Design review of a nanobody against the bacterial flagellar protein FlgN

Target, FlgN: MTAQNLPSFELEALHTLLEQEFEFLKKQDFKSFEELQHKKQDLLNLLVDEIGGKDPEITPEAIQELIKENQELSNRLIECQNLQKRNESLINQKLNTIQEALSSLGFQDMMKNKDTYEHLNKKSK

Starting nanobody, numbered sequentially along the chain: QVQLVESGGGLVQAGGSLRLSCAASGFDRRRHAIAWYRQAPGKEREWVAAINYVIDFKKYADSVKGRFTISRDNAKNTVYLQMNSLKPEDTAVYYCYVYSSRDYWGQGTQVTVSA

Backbone model:
């Protein structure tokens, strides 16, 4: 019972982080948003370690099966995935709004940030 | 090697307070959640509180919410459990717990709350 509750606890922490991420995006606090990305990765790594237990040879497929066997973990993971999708949509909306504003002001040279956007596009899809 | 040492237990009157400490060594703190468990005589060990290292996310069992506070001091490599408004039902051996590559438990510290 003792180790079995840790993965659910970490998913609750991830849920909290994703809500904080959403608030920073709404406020356009992109510095705080970026700092959360490192913490998000650390939580995901912690979660994988806790689900995988002591098995150093565990595979991603075995982890997926352990999650499917636990209804609470499955539900919490789905909630986190939905929050992540919501936050991704808001990020894309904010980027589009900035590009539209620059274009409407007629400052085509301000679009020198295309190198930055091209870099982001490689990460996002 | 992971080592966990609890301290701060003792005898206290109902309504009193105690602060438990868990000194931890031999692990990468960035990869650990730290928890407190307790075991009363004749009962199974039960979870009390946990803290996540990454964002200081804290969670408490319903029986202790509002009375107990978990915290940490990274400089001292120590996790604390502040226990206020203690009740006789809180009498137990309290254990610090860490999962790293395996389960690690401290030796436990006795808390006794007299009516």
């Amino acid at each position: 019972m003792t180790a079995q509750n840790l993965p659910s606890f970490e998913l609750e922490a991830l849920h909290t982080l994703l809500e904080q991420e959403f608030e920073f995006l709404k406020k356009q606090d992109f510095k705080s948003f970026e700092e959360l990305q490192h913490k998000k990765q650390d939580l995901l790594n912690l979660l994988v370690d806790e689900i995988g237990g002591k098995d150093p040879e565990i595979t991603p497929e075995a982890i997926q099966e352990l999650i499917k066997e636990n209804q609470e973990l499955s539900n919490r993971l789905i909630e986190c995935q939905n929050l992540q999708k919501r936050n991704e949509s808001l990020i894309n909306q904010k980027l589009n709004t900035i590009q539209e504003a620059l274009s409407s002001l007629g400052f085509q040279d301000m679009m020198k940030n295309k190198d930055t956007y091209e870099h982001l596009n490689k990460k996002s899809k | 090697q992971v080592q966990l040492v609890e301290s701060g237990g003792g005898l206290v009157q109902a309504g009193g307070s105690l602060r438990l400490s868990c000194a931890a060594s031999g692990f990468d703190r960035r990869r650990h959640a730290i928890a407190w468990y307790r075991q009363a005589p004749g009962k199974e060990r039960e979870w009390v509180a946990a803290i996540n290292y990454v964002i200081d996310f804290k969670k408490y069992a319903d029986s202790v919410k509002g009375r107990f506070t978990i915290s940490r001091d990274n400089a001292k490599n120590t996790v604390y459990l502040q226990m206020n408004s203690l009740k006789p039902e809180d009498t137990a051996v309290y254990y610090c717990y860490v999962y790293s590559s395996r389960d690690y438990w401290g030796q436990g510290t006795q808390v006794t709350v007299s009516a």

None of these binders was made or tested, and every structure and binding effect described here is a prediction.

Round 1 changed the binder from H to R at position 32 and A to S at position 33, giving FlgN a partner predicted to be tighter. In CDR1, H32 had only grazed target L46, whereas R32 lay against it and formed a salt bridge with target D49. S33 kept alanine's contact with target F9 and added a hydrogen bond to target E10. Either new bond could explain the gain, and this design became the current lead.

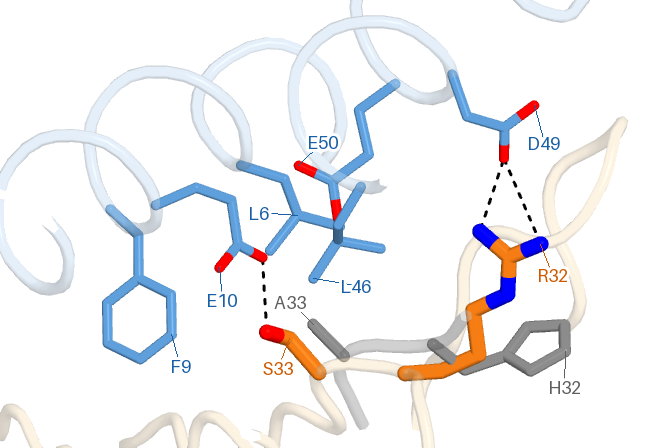
H to R at position 32 and A to S at position 33 near target F9, E10, L46 and D49, with old side chains gray, new ones orange and target residues blue. Dashes in these pictures mark polar contacts in a single prediction; some don't hold up in repeat predictions, and the text doesn't count them.

In round 2, once Y to D at position 97 and Y to H at position 99 were made, the modeled interaction was weakened. Y97 had rested on target A3 and L6, a nonpolar patch ill suited to aspartate, and D97 found no lasting partner. H99 gave up tyrosine's contacts with target E50 and K54 for target F9 as the binder shifted. Neither change was kept.

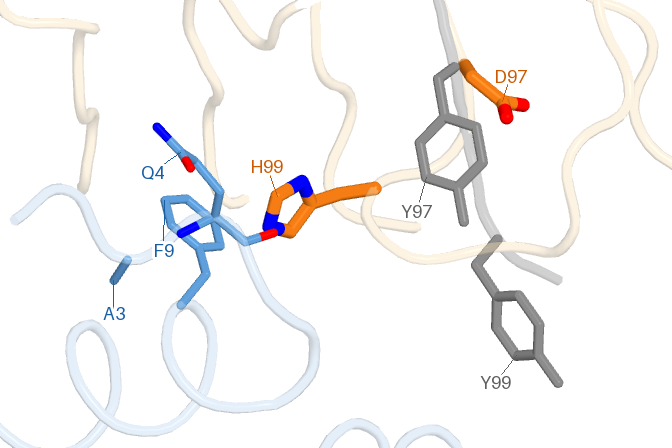
Y to D at position 97 and Y to H at position 99 near target A3, Q4 and F9, with the old binder overlaid on the new pose.

Computationally, the round 3 binder, carrying F to Y at position 57 and Y to R at position 99, bound comparably to the current lead, which stayed in place. Y57 gained a hydrogen bond to target E12 but lost touch with target T16. R99 reached target L6 and P7 and bonded to the target backbone at E50 instead of K54. These exchanges may have balanced out.

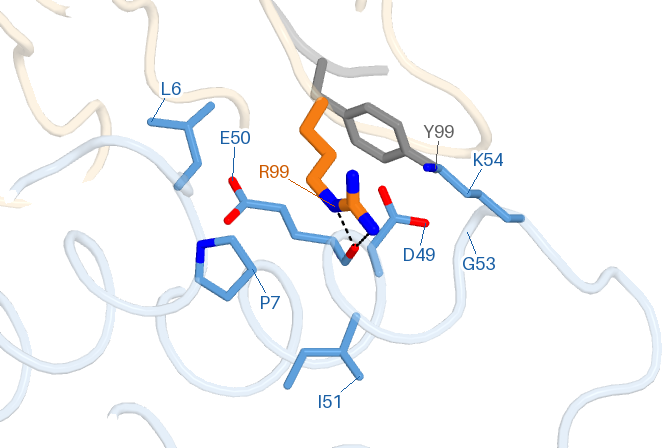
Y to R at position 99 near target L6, P7, E50 and K54.

With S to E at position 33 and D to K at position 103 in round 4, predicted affinity sank far below the current lead's. The variant could not be placed reliably on FlgN and was dropped. Binder D103 had been marginal, while S33 had bonded to target E10, so a longer, negative side chain at 33 plausibly brought crowding and repulsion.

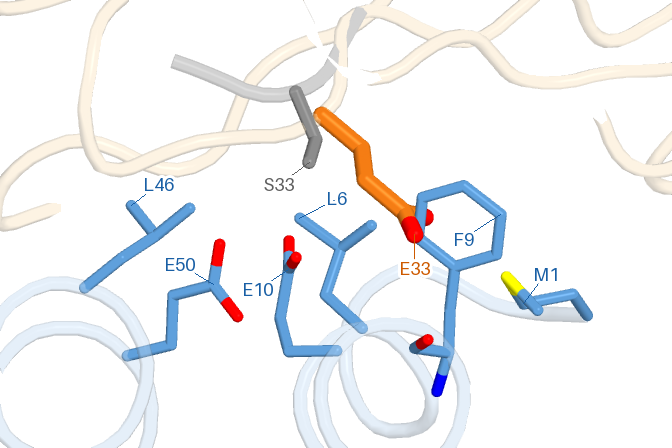
S to E at position 33, overlaid on the earlier pose near target F9 and E10.

Round 5 combined S to I at position 33, N to H at position 52, V to Q at position 54 and Y to W at position 99, which seemed to hurt predicted binding badly. No dependable complex emerged, and the set was discarded. It had replaced both hydrogen-bond partners of target E10, binder S33 and N52, and put a polar group where V54 had met target L43.

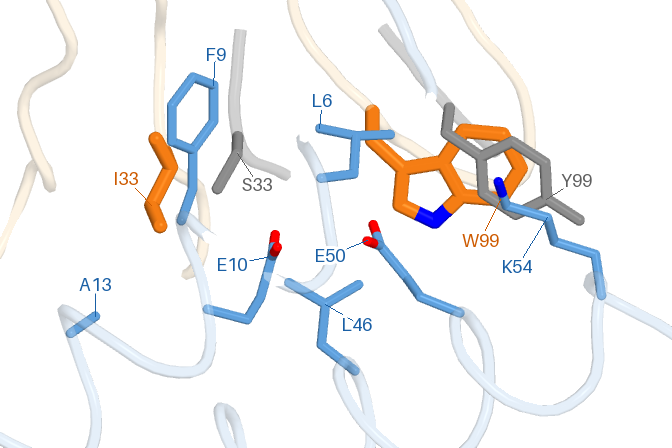
S to I at position 33 and Y to W at position 99 near target F9, E10 and E50.

When round 6 modeled F to N at position 57, K to I at position 58, K to Y at position 59 and Y to W at position 97, the complex was severely destabilized. Its geometry was uncertain, and nothing was retained. Binder F57 had covered target F9, E12, A13 and T16, and K59 had paired with target E12, so losing that ring and charge may have loosened CDR2's hold.

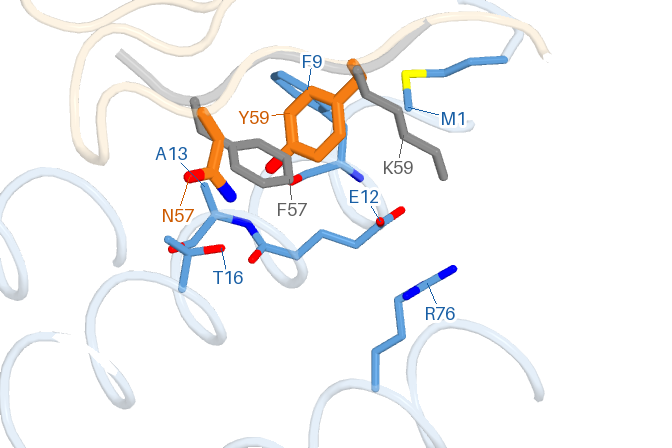
F to N at position 57 and K to Y at position 59, overlaid on the earlier pose near target F9 and E12.

Engineering in I to M at position 55 and Y to Q at position 97 for round 7 gave FlgN a far looser predicted partner. M55 kept target T16 and L17 but lost isoleucine's contacts with target A13 and K39, while polar Q97 let go of target A3 and L6. The binder shifted, and its R32 parted from target D49. The current lead stood.

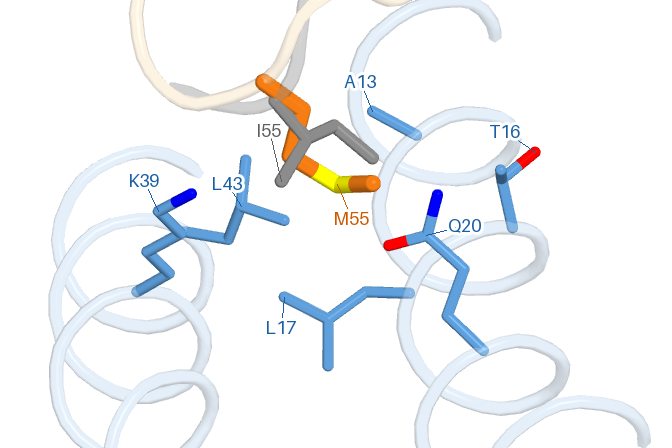
I to M at position 55 near target A13, T16, L17 and K39.

Once round 8 introduced R to K at position 31, S to Y at position 33, F to Y at position 57 and Y to T at position 99, the computed interaction was badly undermined. Y57 bonded to target E12, but bulky Y33 lost the bond to target E10, and T99 lost the backbone bond to target K54. The salt bridges to target D42 and D49 also disappeared, and the set was rejected.

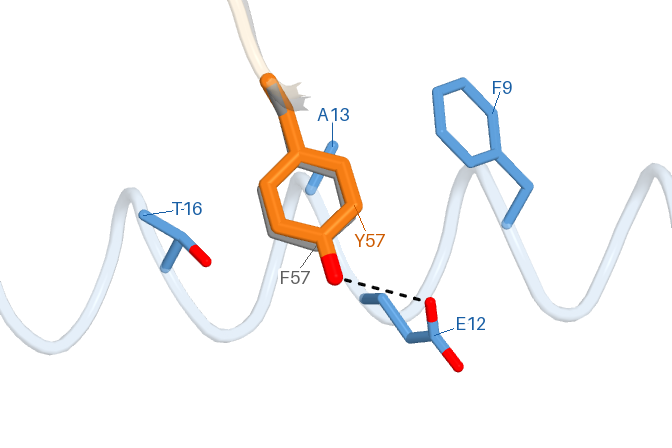
F to Y at position 57 near target F9, E12, A13 and T16.

In round 9, the binder carrying V to I at position 54 and F to Y at position 57 was computed to bind more favorably than the current lead, and replaced it. I54 brought a larger nonpolar side chain to the same target residues, K39, D42 and L43. Y57 preserved the ring's contacts while its hydroxyl bonded to target E12. Fuller packing, the added bond or both may have helped.

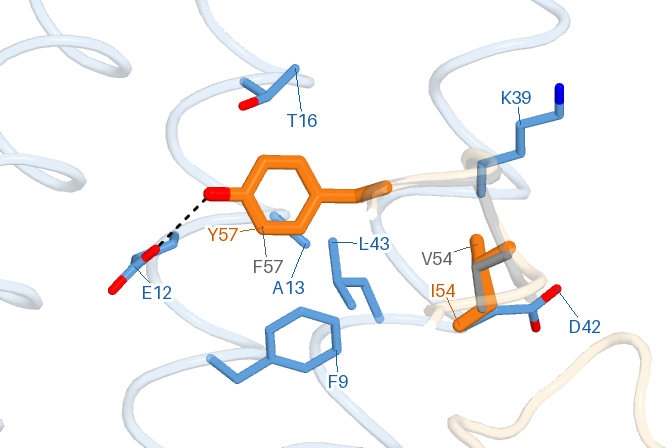
V to I at position 54 and F to Y at position 57 near target E12, K39 and L43.

With S to P at position 33 and Y to S at position 99 in round 10, expected affinity fell below the current lead's. Proline touched target F9 and E10 but had no hydroxyl to bond with the latter. Small S99 bonded to target K54 yet lacked tyrosine's packing across target D49, E50 and K54. Both were dropped.

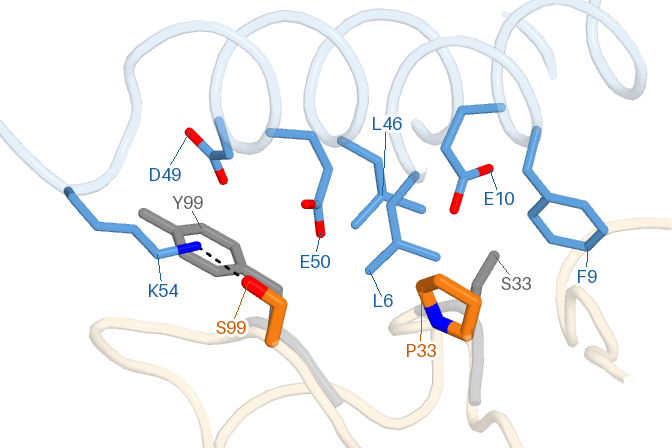
S to P at position 33 and Y to S at position 99 near target E10, E50 and K54.

Round 11's changes, Y to L at position 99 and S to K at position 101, seemed to do little for predicted binding and were not adopted. L99 settled against target L6, P7 and E50, and K101 formed a salt bridge with target D49. Those gains may have been offset as target K54 lost its bonds to binder Y99 and D103.

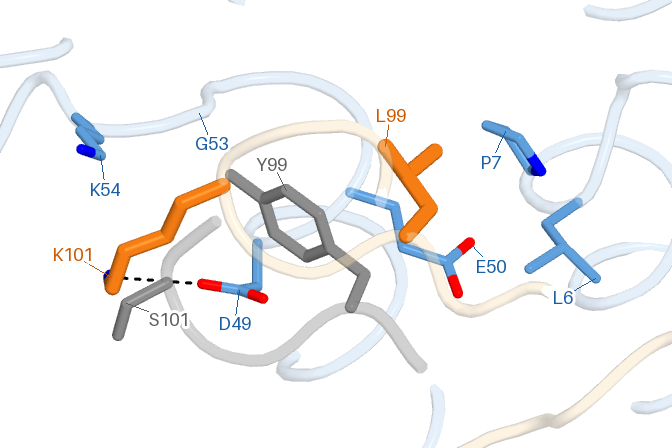
Y to L at position 99 and S to K at position 101 near target L6, D49 and E50.

When R to I at position 32 and Y to H at position 99 were modeled in round 12, the complex was destabilized. Uncharged I32 could not pair with target D49 and only skimmed target L46, while H99 retained just target E50 from tyrosine's contacts. Both changes thinned the interface around target D49, and the current lead remained.

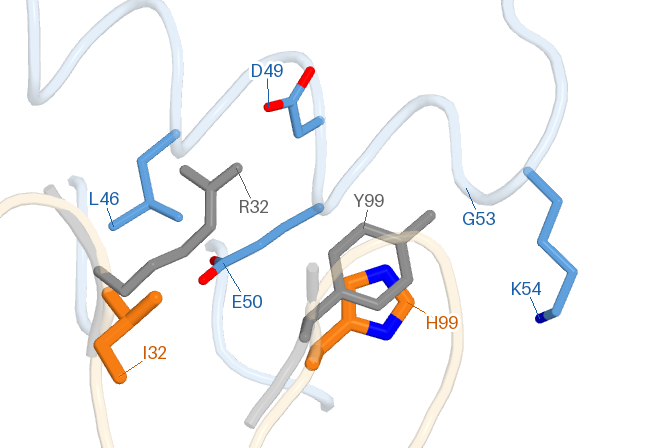
R to I at position 32 and Y to H at position 99 near target L46, D49 and E50.

Building in R to Y at position 31 and D to T at position 103 for round 13 made the binder a looser partner in the prediction. The old residues had formed salt bridges with target D42 and K54 respectively, whereas neither replacement held a contact. Binder R32 also lost target D49, and S33 slipped off target F9, so the harm may have been indirect. The pair was set aside.

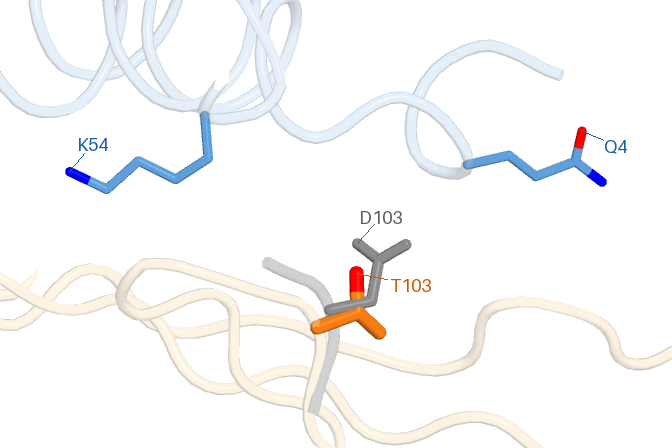
D to T at position 103 near target Q4 and K54.

After round 14 made S to R at position 33, I to V at position 54, Y to N at position 57 and D to T at position 103, the modeled interaction was greatly weakened. No trustworthy arrangement was found, and nothing carried forward. Arginine may have been too large for serine's place beside target F9 and E10, and asparagine too small to replace the ring at 57.

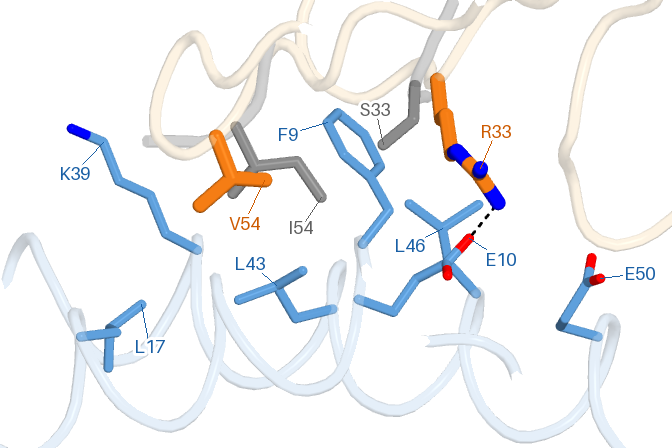
S to R at position 33 and I to V at position 54 near target F9, E10 and L43.

Computationally, the round 15 binder, with R to N at position 31 and K to M at position 58, bound about as well as the current lead and did not displace it. M58, like lysine, merely brushed target F9. N31 gave up the salt bridge to target D42, and binder D103 lost its bridge to target K54, suggesting that neither pairing was essential.

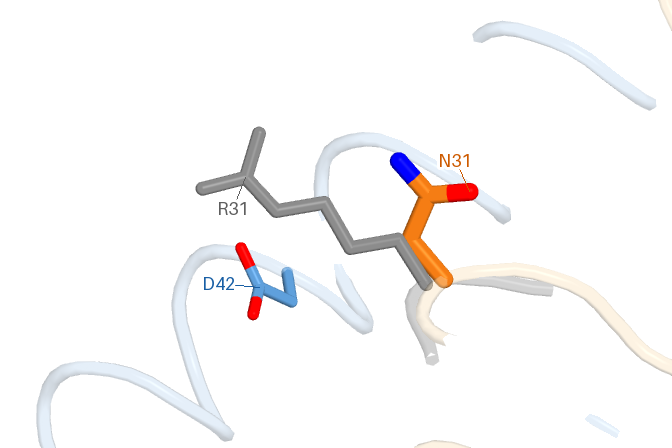
R to N at position 31 near target D42.

For round 16, with N to F at position 52, I to Q at position 55, Y to H at position 57 and K to T at position 59, predicted affinity dropped far below the current lead's. The variant had no credible placement and was discarded. The old side chains had bonded to target E10 and E12 and covered target F9, A13, T16 and L17, so several CDR2 anchors probably failed together.

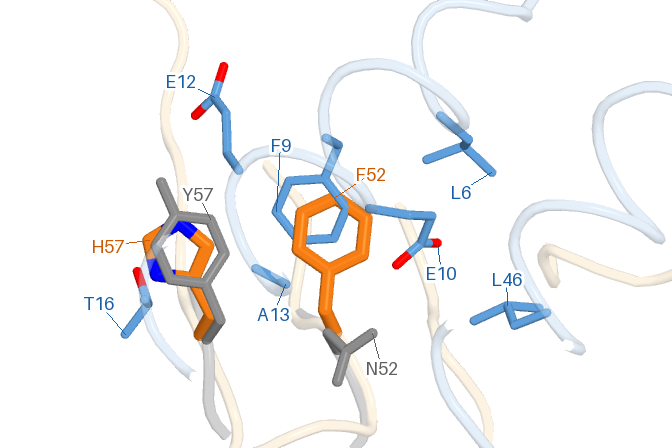
N to F at position 52 and Y to H at position 57, overlaid on the earlier pose near target F9, E10 and E12.

In round 17, K to I at position 58 and Y to F at position 99 appeared to leave computed binding about level, and the current lead was retained. Position 58 stayed peripheral. F99 lay against target D49, E50 and G53 without tyrosine's bond to the backbone of target K54, implying that the hydroxyl was dispensable.

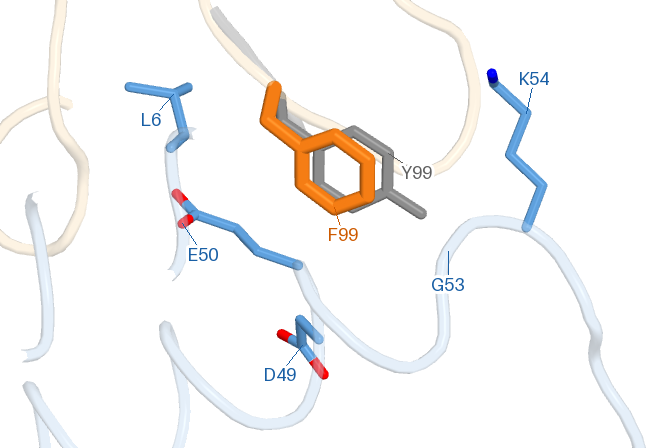
Y to F at position 99 near target D49, E50, G53 and K54.

When round 18 modeled R to K at position 31, Y to L at position 53, Y to F at position 99 and R to G at position 102, the complex was stabilized, and this became the current lead. K31 preserved the salt bridge to target D42, and F99 sat as in round 17. Binder position 53 held no contact before or after, and G102 only grazed target K54. Framework Y37 regained a backbone bond to target T2, while D103 lost its bridge to target K54. These contacts did not clearly explain the gain.

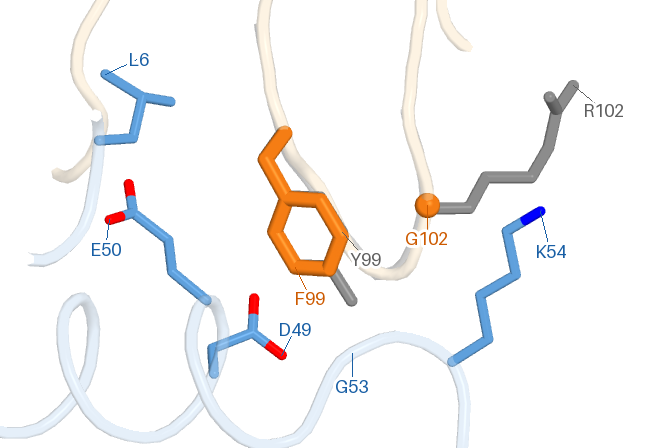
Y to F at position 99 and R to G at position 102 near target D49, E50, G53 and K54.

The best design overall combined the changes from rounds 1, 9 and 18. It was predicted to bind far better than the starting nanobody, through a confidently modeled interface.

Final design: QVQLVESGGGLVQAGGSLRLSCAASGFDRRKRSIAWYRQAPGKEREWVAAINLIIDYKKYADSVKGRFTISRDNAKNTVYLQMNSLKPEDTAVYYCYVFSSGDYWGQGTQVTVSA

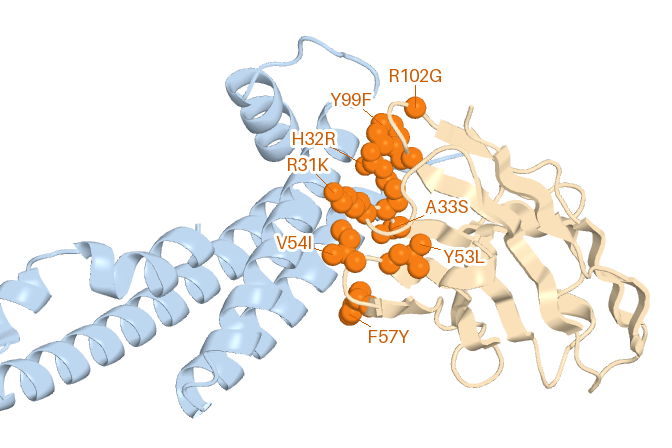
The whole final complex, with the target pale blue, the binder pale orange and side chains that differ from the start as orange spheres.

The predictions favored a binder built around target F9 and its acidic neighbors. That meant small, polar S33 and N52 bonding to target E10, with aromatic Y57 and positive K59 engaging target E12. They also favored branched nonpolar residues at binder positions 54 and 55 against target L43 and L17, R32 paired with target D49, and Y97 over target A3 and L6. Binder position 99 accepted Y, F, L or R, position 58 was tolerant, and the salt bridge from 31 appeared optional.

Because changes always came in groups, these preferences remain inferences. On that footing, the predictions favored avoiding large residues or proline at 33, D or Q at 97, and H, S or T at 99, along with anything that broke the R32 salt bridge or replaced several CDR2 anchors with dissimilar side chains.